The target is a carrier domain-containing protein from Streptomyces.

Target sequence: MNTESVVNGNELEIAAMLEAAISADLELPDGQRVDWHMTFVELGLDSAAVVAVSGVAGERLGLEVPPEWLFDHPTIHDLARFLARKTSPEDDRV

Starting nanobody, numbered sequentially along the chain: DVQLQASGGGSVQAGGSLRLSCVASQNISTGYLMGWYRQVPGSQRERVALIYGDETDIAGSVEGRFTISRDNAKNSIYLQMNNLKPEDSAVYYCRAIGLDAYWGQGTQVTVSS

The two are predicted to dock like this:
């Protein structure tokens, strides 16, 4: 398995990935953006969607992303910033 | 599947300019982060410039010299590369990130002293 599915720890890459996952879960029409500053609750994510989005994020980042982090950092903007810090090269064992 | 075609590479003298183009096989105006990455043999790919909606992110090593732009009507992104240096020599790849991620074929940039 190559690294094509892994998103780097860049905040913009992470935010774009989160938006794509949320848009897919909410079945939004092509061209419709997701507001990065609305909370996941305000966007209409139920608990199953939160688990699904956290799973996608974990798979794409190559780390465990507990659903609880979506409540602690409840917007795309906040979560992407938090996850970018978690995937910082300075914290990487290699 | 999104197919990406990068072009515009070539050889230039240091201080010169090049403009890279990447054309997508389908509408990329929303739902995809687009970007340019580069790689020298034996190294990992390095992020160069990203664009998503109105947001851009330019790597510090090229800030002030490279600019990313998008033409939604042509399903294309561009990388304007100014004041090129020998260390900018690499294969440049465009990428699309949405629910899945896709790479284009590379285009070689060679900058001579």
């Amino acid at each position: 398995m190559n690294t094509e599915s892994v998103v780097n720890g860049n905040e913009l890459e992470i935010a774009a990935m989160l938006e794509a996952a949320i848009s897919a879960d909410l079945e939004l029409p092509d061209g419709q953006r997701v507001d990065w500053h609305m909370t996941f609750v305000e966007l209409g994510l139920d608990s199953a969607a939160v688990v699904a989005v956290s799973g996608v994020a974990g798979e794409r980042l190559g780390l465990e992303v507990p659903p609880e982090w979506l409540f602690d950092h409840p917007t795309i903007h906040d979560l992407a910033r938090f996850l970018a810090r978690k995937t910082s090269p300075e914290d990487d064992r290699v | 599947d999104v197919q990406l075609q990068a072009s515009g590479g070539g050889s230039v003298q240091a201080g010169g300019s090049l403009r890279l183009s990447c054309v997508a096989s389908q509408n990329i105006s929303t739902g995809y982060l687009m970007g340019w990455y580069r790689q020298v043999p034996g190294s990992q790919r390095e992020r160069v410039a990203l664009i998503y909606g109105d947001e851009t992110d330019i790597a510090g090593s090229v800030e002030g010299r490279f600019t990313i732009s998008r033409d939604n009507a042509k399903n294309s992104i561009y990388l304007q590369m100014n004041n090129l240096k020998p260390e900018d020599s690499a294969v440049y790849y465009c990428r699309a990130i949405g629910l899945d991620a896709y790479w284009g074929q590379g285009t070689q940039v060679t900058v001579s002293s």

All structures and binding effects described here are computed, and however believable, they have not been measured.

The first round makes the edit G98I in the nanobody's CDR3, and the modelled interaction gets far weaker. Gly98 forms a backbone hydrogen bond to the target's Arg60, but with isoleucine there, no reliable binding arrangement emerges. The loop may need glycine's small size or its unusual backbone freedom. The starting design remains the current lead.

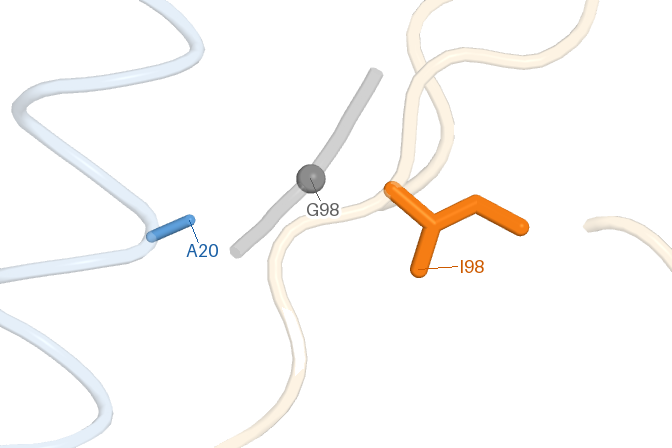
G98I near the target's Ala20, with the old residue in gray, the new side chain in orange and the target in blue. Each close-up shows one of several predicted models, with close polar atoms joined by dashes; some don't hold up in repeat predictions, and the text doesn't count them.

Round two tries A101F, also in CDR3, and the result is superior by the score. Ala101 only grazes the target's Arg60, whereas phenylalanine rests against Ser5, Met17 and Arg60. The ring probably fills space that a methyl group leaves empty, and both methionine and arginine make good partners for an aromatic face. This variant becomes the current lead.

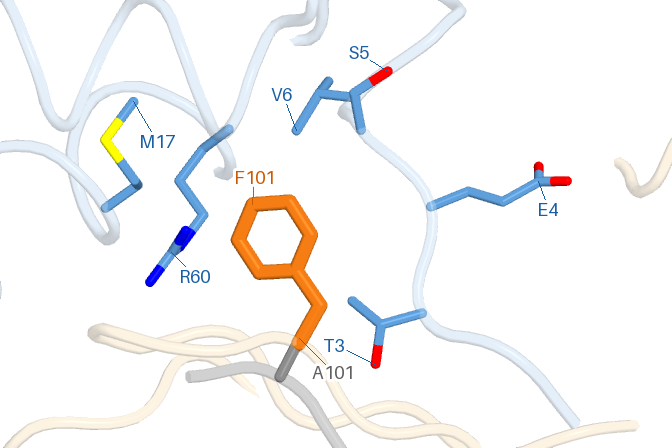
A101F with the target's Thr3 to Val6, Met17 and Arg60.

With D57Y in CDR2, the nanobody is more likely to bind, by the model. Asp57 hydrogen-bonds to the target's Asn10, while tyrosine only brushes Asn10 and Leu12. Elsewhere, the nanobody's Arg47 gains contact with the target's Glu13. The tyrosine's own contacts do not explain the improvement, though shedding a negative charge near an acidic target may help. The edit is carried forward.

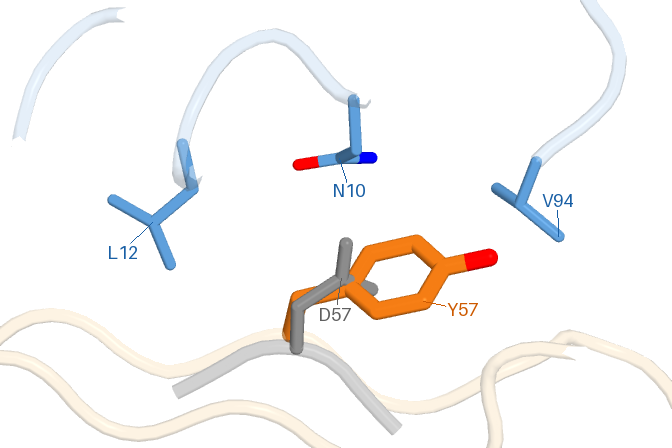
D57Y beside the target's Asn10, Leu12 and Val94.

Next door in CDR2, T56R leaves the score essentially unchanged. Threonine and arginine alike hardly reach the target's Leu12. In the nanobody's framework, Tyr37 gains contact with the target's Val94 and Arg45 forms a backbone hydrogen bond with it, but Glu46 comes close to the target's Asp92, a like charge. These effects may cancel, and the current lead keeps Thr56.

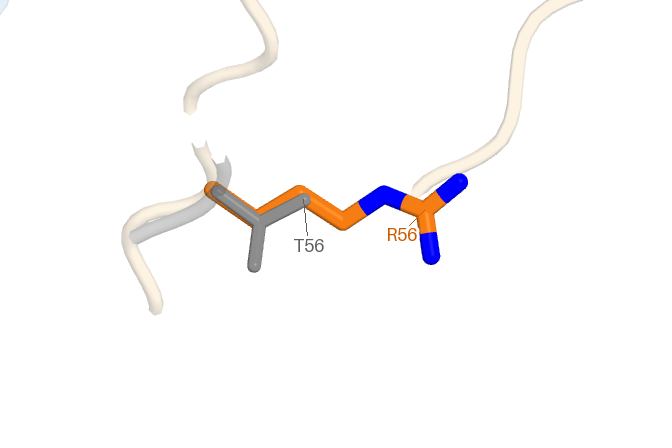
T56R, with no target residue near enough to be drawn.

Round five tests G98Q in CDR3, which proves far inferior by the score. In the current lead, Gly98 lies lightly against the target's Met17 and Ala20. With glutamine, the model cannot place the nanobody with confidence. A flexible polar side chain fares as poorly as a branched hydrophobic one, suggesting that size or backbone shape is the obstacle. Glycine stays.

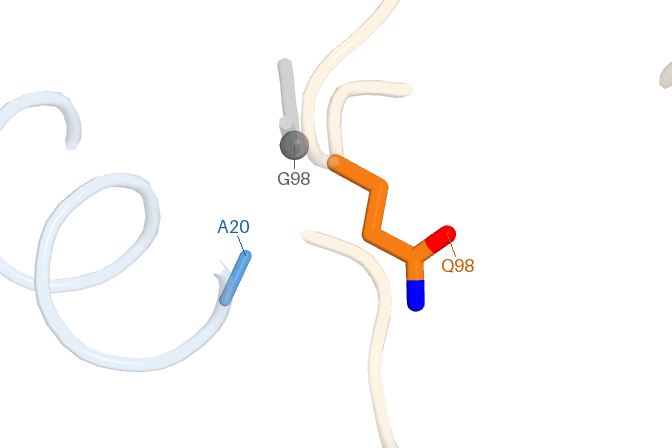
G98Q next to the target's Ala20.

The CDR2 edit E55Y makes the modelled interaction stronger. Glu55 contacts the target's Leu12, and tyrosine extends this to Glu4 and Trp36. An uncharged ring plausibly suits leucine and tryptophan better than a carboxylate does. The nanobody also shifts on the target, its Arg47 meeting the target's Asp92 and its Tyr52 leaving the target's Arg33, so the gain may not be purely local. Tyr55 joins the current lead.

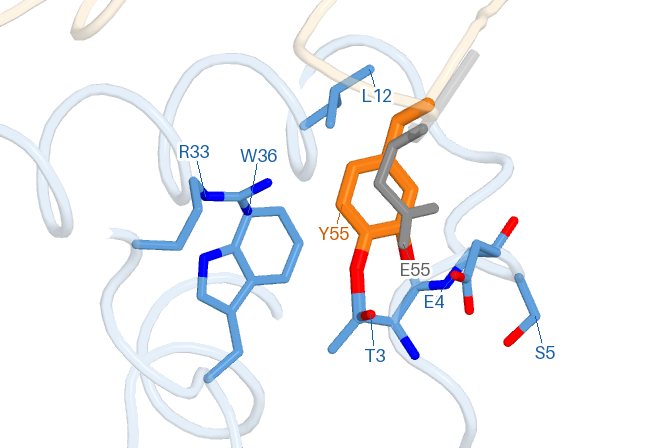
E55Y among the target's Glu4, Leu12, Arg33 and Trp36.

In round seven, L99S in CDR3 yields a design that is less likely to bind, by the model. Leu99 covers the target's Ala20 and Ala21 and makes a backbone hydrogen bond to its Arg60. Serine keeps the bond but loses both alanines. Alanines on a helix offer a low, nonpolar surface, which seems to need a larger hydrophobic partner. Leucine is retained.

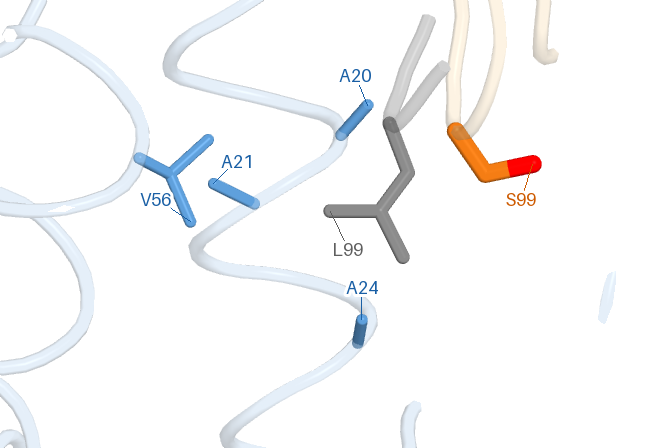
L99S facing the target's Ala20, Ala21, Ala24 and Val56.

Round eight combines a CDR2 edit with one in CDR3, D54I/D100Y, and the pair is superior by the score. Asp54 scarcely meets the target's Glu4, whereas isoleucine lies against it and forms a backbone-to-backbone hydrogen bond. Asp100 has a salt bridge to the target's Arg60, which tyrosine trades for packing against the same residue.

The nanobody's Thr56 also gains a backbone bond to the target's Glu4, and its Tyr37 settles against the target's Glu13, while its Thr30 loses the target's Gly31. Removing two negative charges may suit this acidic target, but neither edit is tested alone, so the credit cannot be divided. Both enter the current lead.

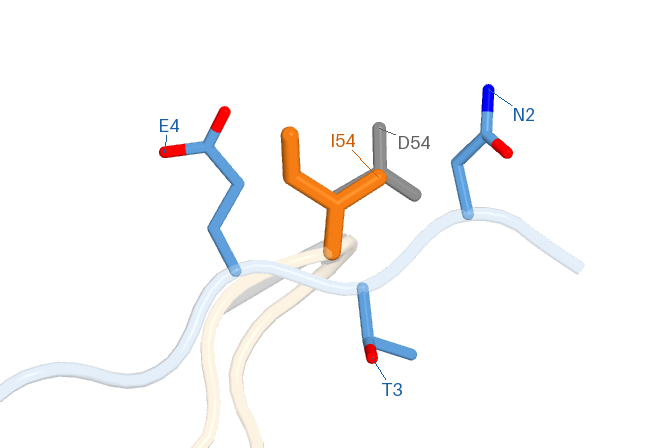
D54I alongside the target's Asn2, Thr3 and Glu4.

The edit T56Q in CDR2 makes no appreciable difference to the modelled interaction. Thr56 now forms backbone hydrogen bonds with the target's Glu4 and Val6, and glutamine preserves them while adding contact with Thr3. Together with the arginine result, this suggests that the position works mainly through its backbone. The current lead is unchanged.

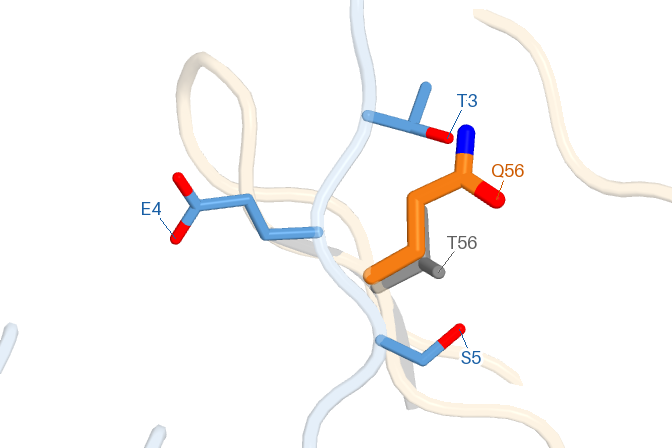
T56Q near the target's Thr3, Glu4 and Ser5.

Round ten adds a hydroxyl in CDR3 with F101Y, and the modelled interaction gets weaker. Phe101 contacts the target's Met17 and Arg60, but tyrosine keeps only Arg60. The nanobody's Ile54 also loses its packing and backbone bond with the target's Glu4, and its Tyr37 no longer nestles against Glu13, although its Tyr52 regains the target's Arg33. The hydroxyl may fit poorly by the methionine and nudge the whole interface. Phenylalanine stays.

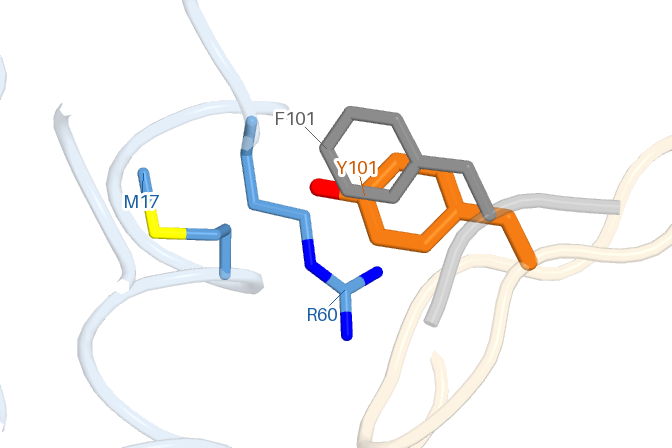
F101Y with the target's Met17 and Arg60.

Changing CDR2 and CDR3 together with L50H/L99H leaves the nanobody much less likely to bind, by the model. In the current lead, Leu50 sits against the target's Gly9, Leu12 and Glu13, and Leu99 covers its Ala20 and Ala21. The double histidine variant has no dependable predicted complex. Polar rings may be poor substitutes at these hydrophobic contacts, but either edit or both could be responsible. Neither is kept.

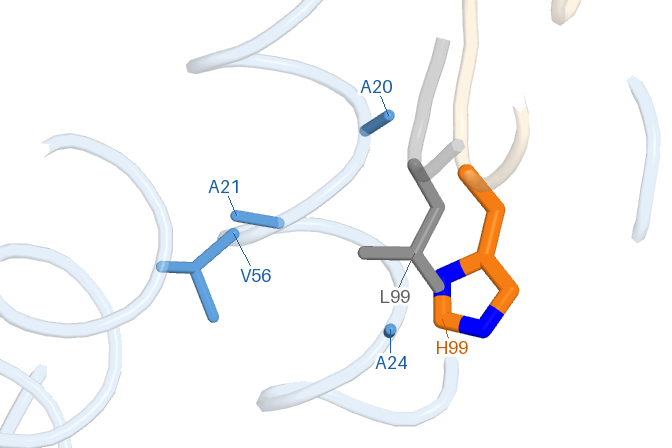
L99H opposite the target's Ala20, Ala21, Ala24 and Val56.

Round twelve makes the single CDR2 edit L50N, which is far inferior by the score. Where leucine fits closely against the target's Gly9, Leu12 and Glu13, asparagine only skims them. The nanobody's Arg47 also loses a hydrogen bond to the backbone of the target's Asp91. Added contacts from its Thr30 and Ile54, to the target's Gly31 and Asn2 respectively, do not compensate. Position 50 appears to need nonpolar bulk, and leucine remains.

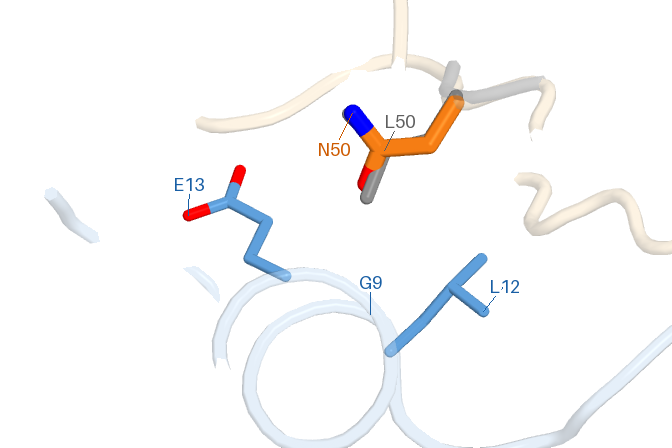
L50N against the target's Gly9, Leu12 and Glu13.

Under L33V/Y52W, in CDR1 and CDR2, the modelled interaction weakens sharply. Leu33 contacts the target's Leu12, Glu13 and Ala16. Tyr52 lies against the target's Leu12, Ala16, Glu19 and Trp36 and hydrogen-bonds to Glu19. The variant cannot be positioned reliably. Valine has less reach, and tryptophan is bulkier and lacks the hydroxyl, so either could spoil the fit. The current lead stands.

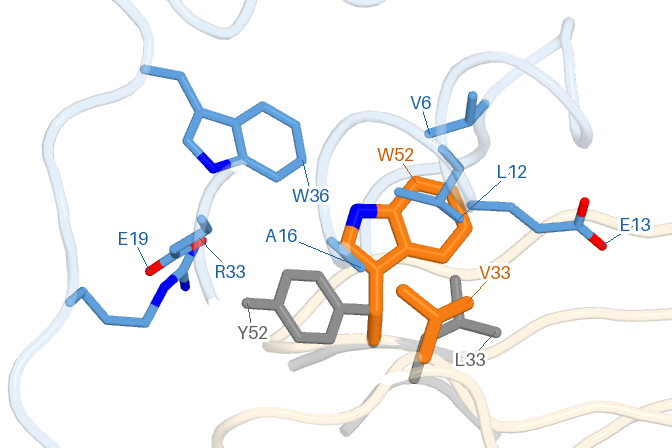
L33V/Y52W laid onto the current lead's pose, near the target's Leu12, Glu13, Ala16, Glu19 and Trp36.

Round fourteen pairs L33N in CDR1 with Y55W in CDR2, giving a design far inferior by the score. Leu33 normally covers the target's helix around Leu12, and Tyr55 by now touches the target's Glu4, Val6, Leu12 and Trp36. No trustworthy arrangement is found for the variant. Asparagine may be too polar or tryptophan too large, and the round cannot distinguish the two. Both edits are dropped.

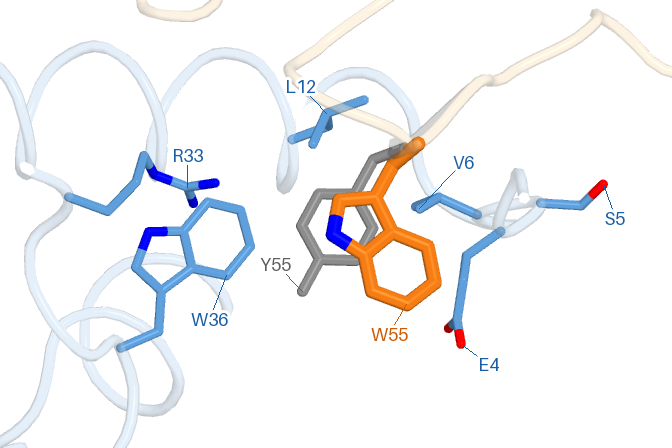
Y55W overlaid on the current lead's pose, with the target's Glu4, Val6, Leu12 and Trp36.

After Y57R in CDR2, binding is much less likely, by the model. Tyr57 has by this stage settled along the target's Val7, Asn8 and Gly9, with a hydrogen bond to its Asp92. Arginine could in principle pair with that aspartate, yet the model finds no convincing complex. The flat ring probably provides a fit that positive charge cannot replace, and tyrosine is kept.

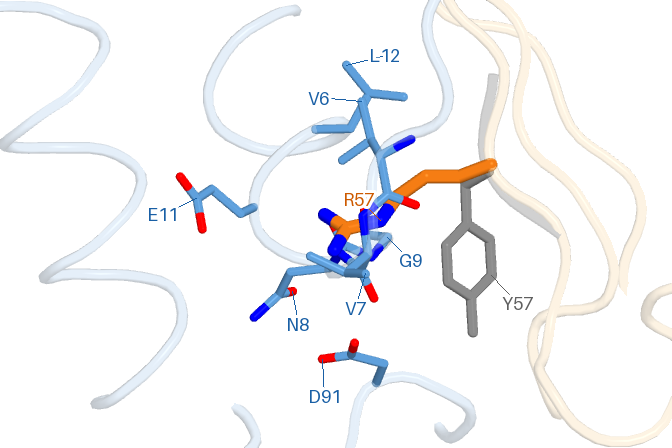
Y57R superimposed on the current lead's pose, near the target's Val7, Asn8, Gly9 and Glu11.

Round sixteen tests L33D in CDR1, and the modelled interaction gets much weaker. Leucine's contacts with the target's Leu12, Glu13 and Ala16 give way to an uncertain placement of the whole nanobody. Aspartate would put a negative charge against nonpolar surface and beside a glutamate. This edit alone shows that position 33 is sensitive, and the valine and asparagine pairs are consistent with a need for leucine's reach and hydrophobicity. The edit is discarded.

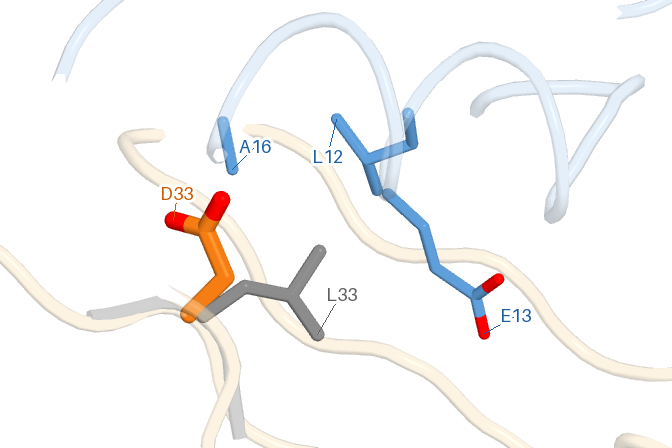
L33D laid onto the current lead's pose, facing the target's Leu12, Glu13 and Ala16.

The best design overall comes from round eight. It carries D54I/E55Y/D57Y/D100Y/A101F, is far superior to the start by the score, and has a confidently predicted interface.

Final nanobody: DVQLQASGGGSVQAGGSLRLSCVASQNISTGYLMGWYRQVPGSQRERVALIYGIYTYIAGSVEGRFTISRDNAKNSIYLQMNNLKPEDSAVYYCRAIGLYFYWGQGTQVTVSS

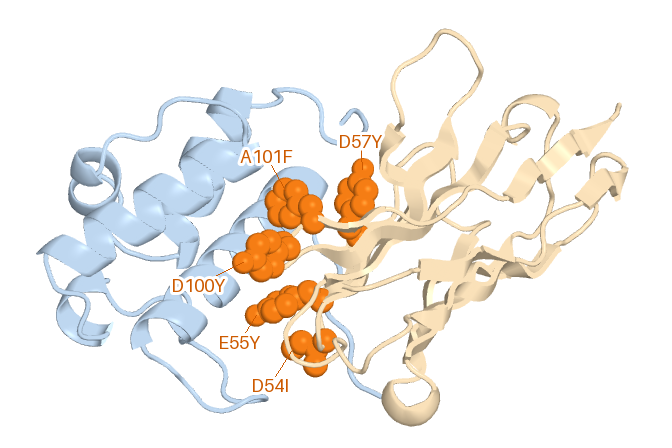
The final complex, with the target in pale blue, the nanobody in pale orange and the side chains changed from the start as orange spheres.

Against this target, the predictions favor hydrophobic cover for the helix running through Leu12, Ala16 and Ala20, supplied by the nanobody's Leu33, Leu50 and Leu99. Polar or charged residues, such as Asp33, Asn50 or Ser99, are best avoided there. The helix's glutamates have polar partners, though these are not tested singly: the nanobody's Tyr37 and Arg47 bond to Glu13, and its Tyr52 to Glu19.

In CDR2, the predictions favor tyrosine at 55, beside the target's Leu12 and Trp36, and at 57, along the target's Val7 to Gly9. Positions 54 and 56 make backbone bonds to the target's N-terminal stretch, and 56 tolerates different side chains. In CDR3, they favor glycine at 98 and phenylalanine, without a hydroxyl, at 101 against the target's Met17 and Arg60. Ile54 and Tyr100 are supported only as a pair.

More broadly, the predictions favor replacing acidic side chains at this interface with well-fitting aromatic or hydrophobic ones, even at the cost of a hydrogen bond or salt bridge. Simply adding arginine brings no predicted gain at either position tried.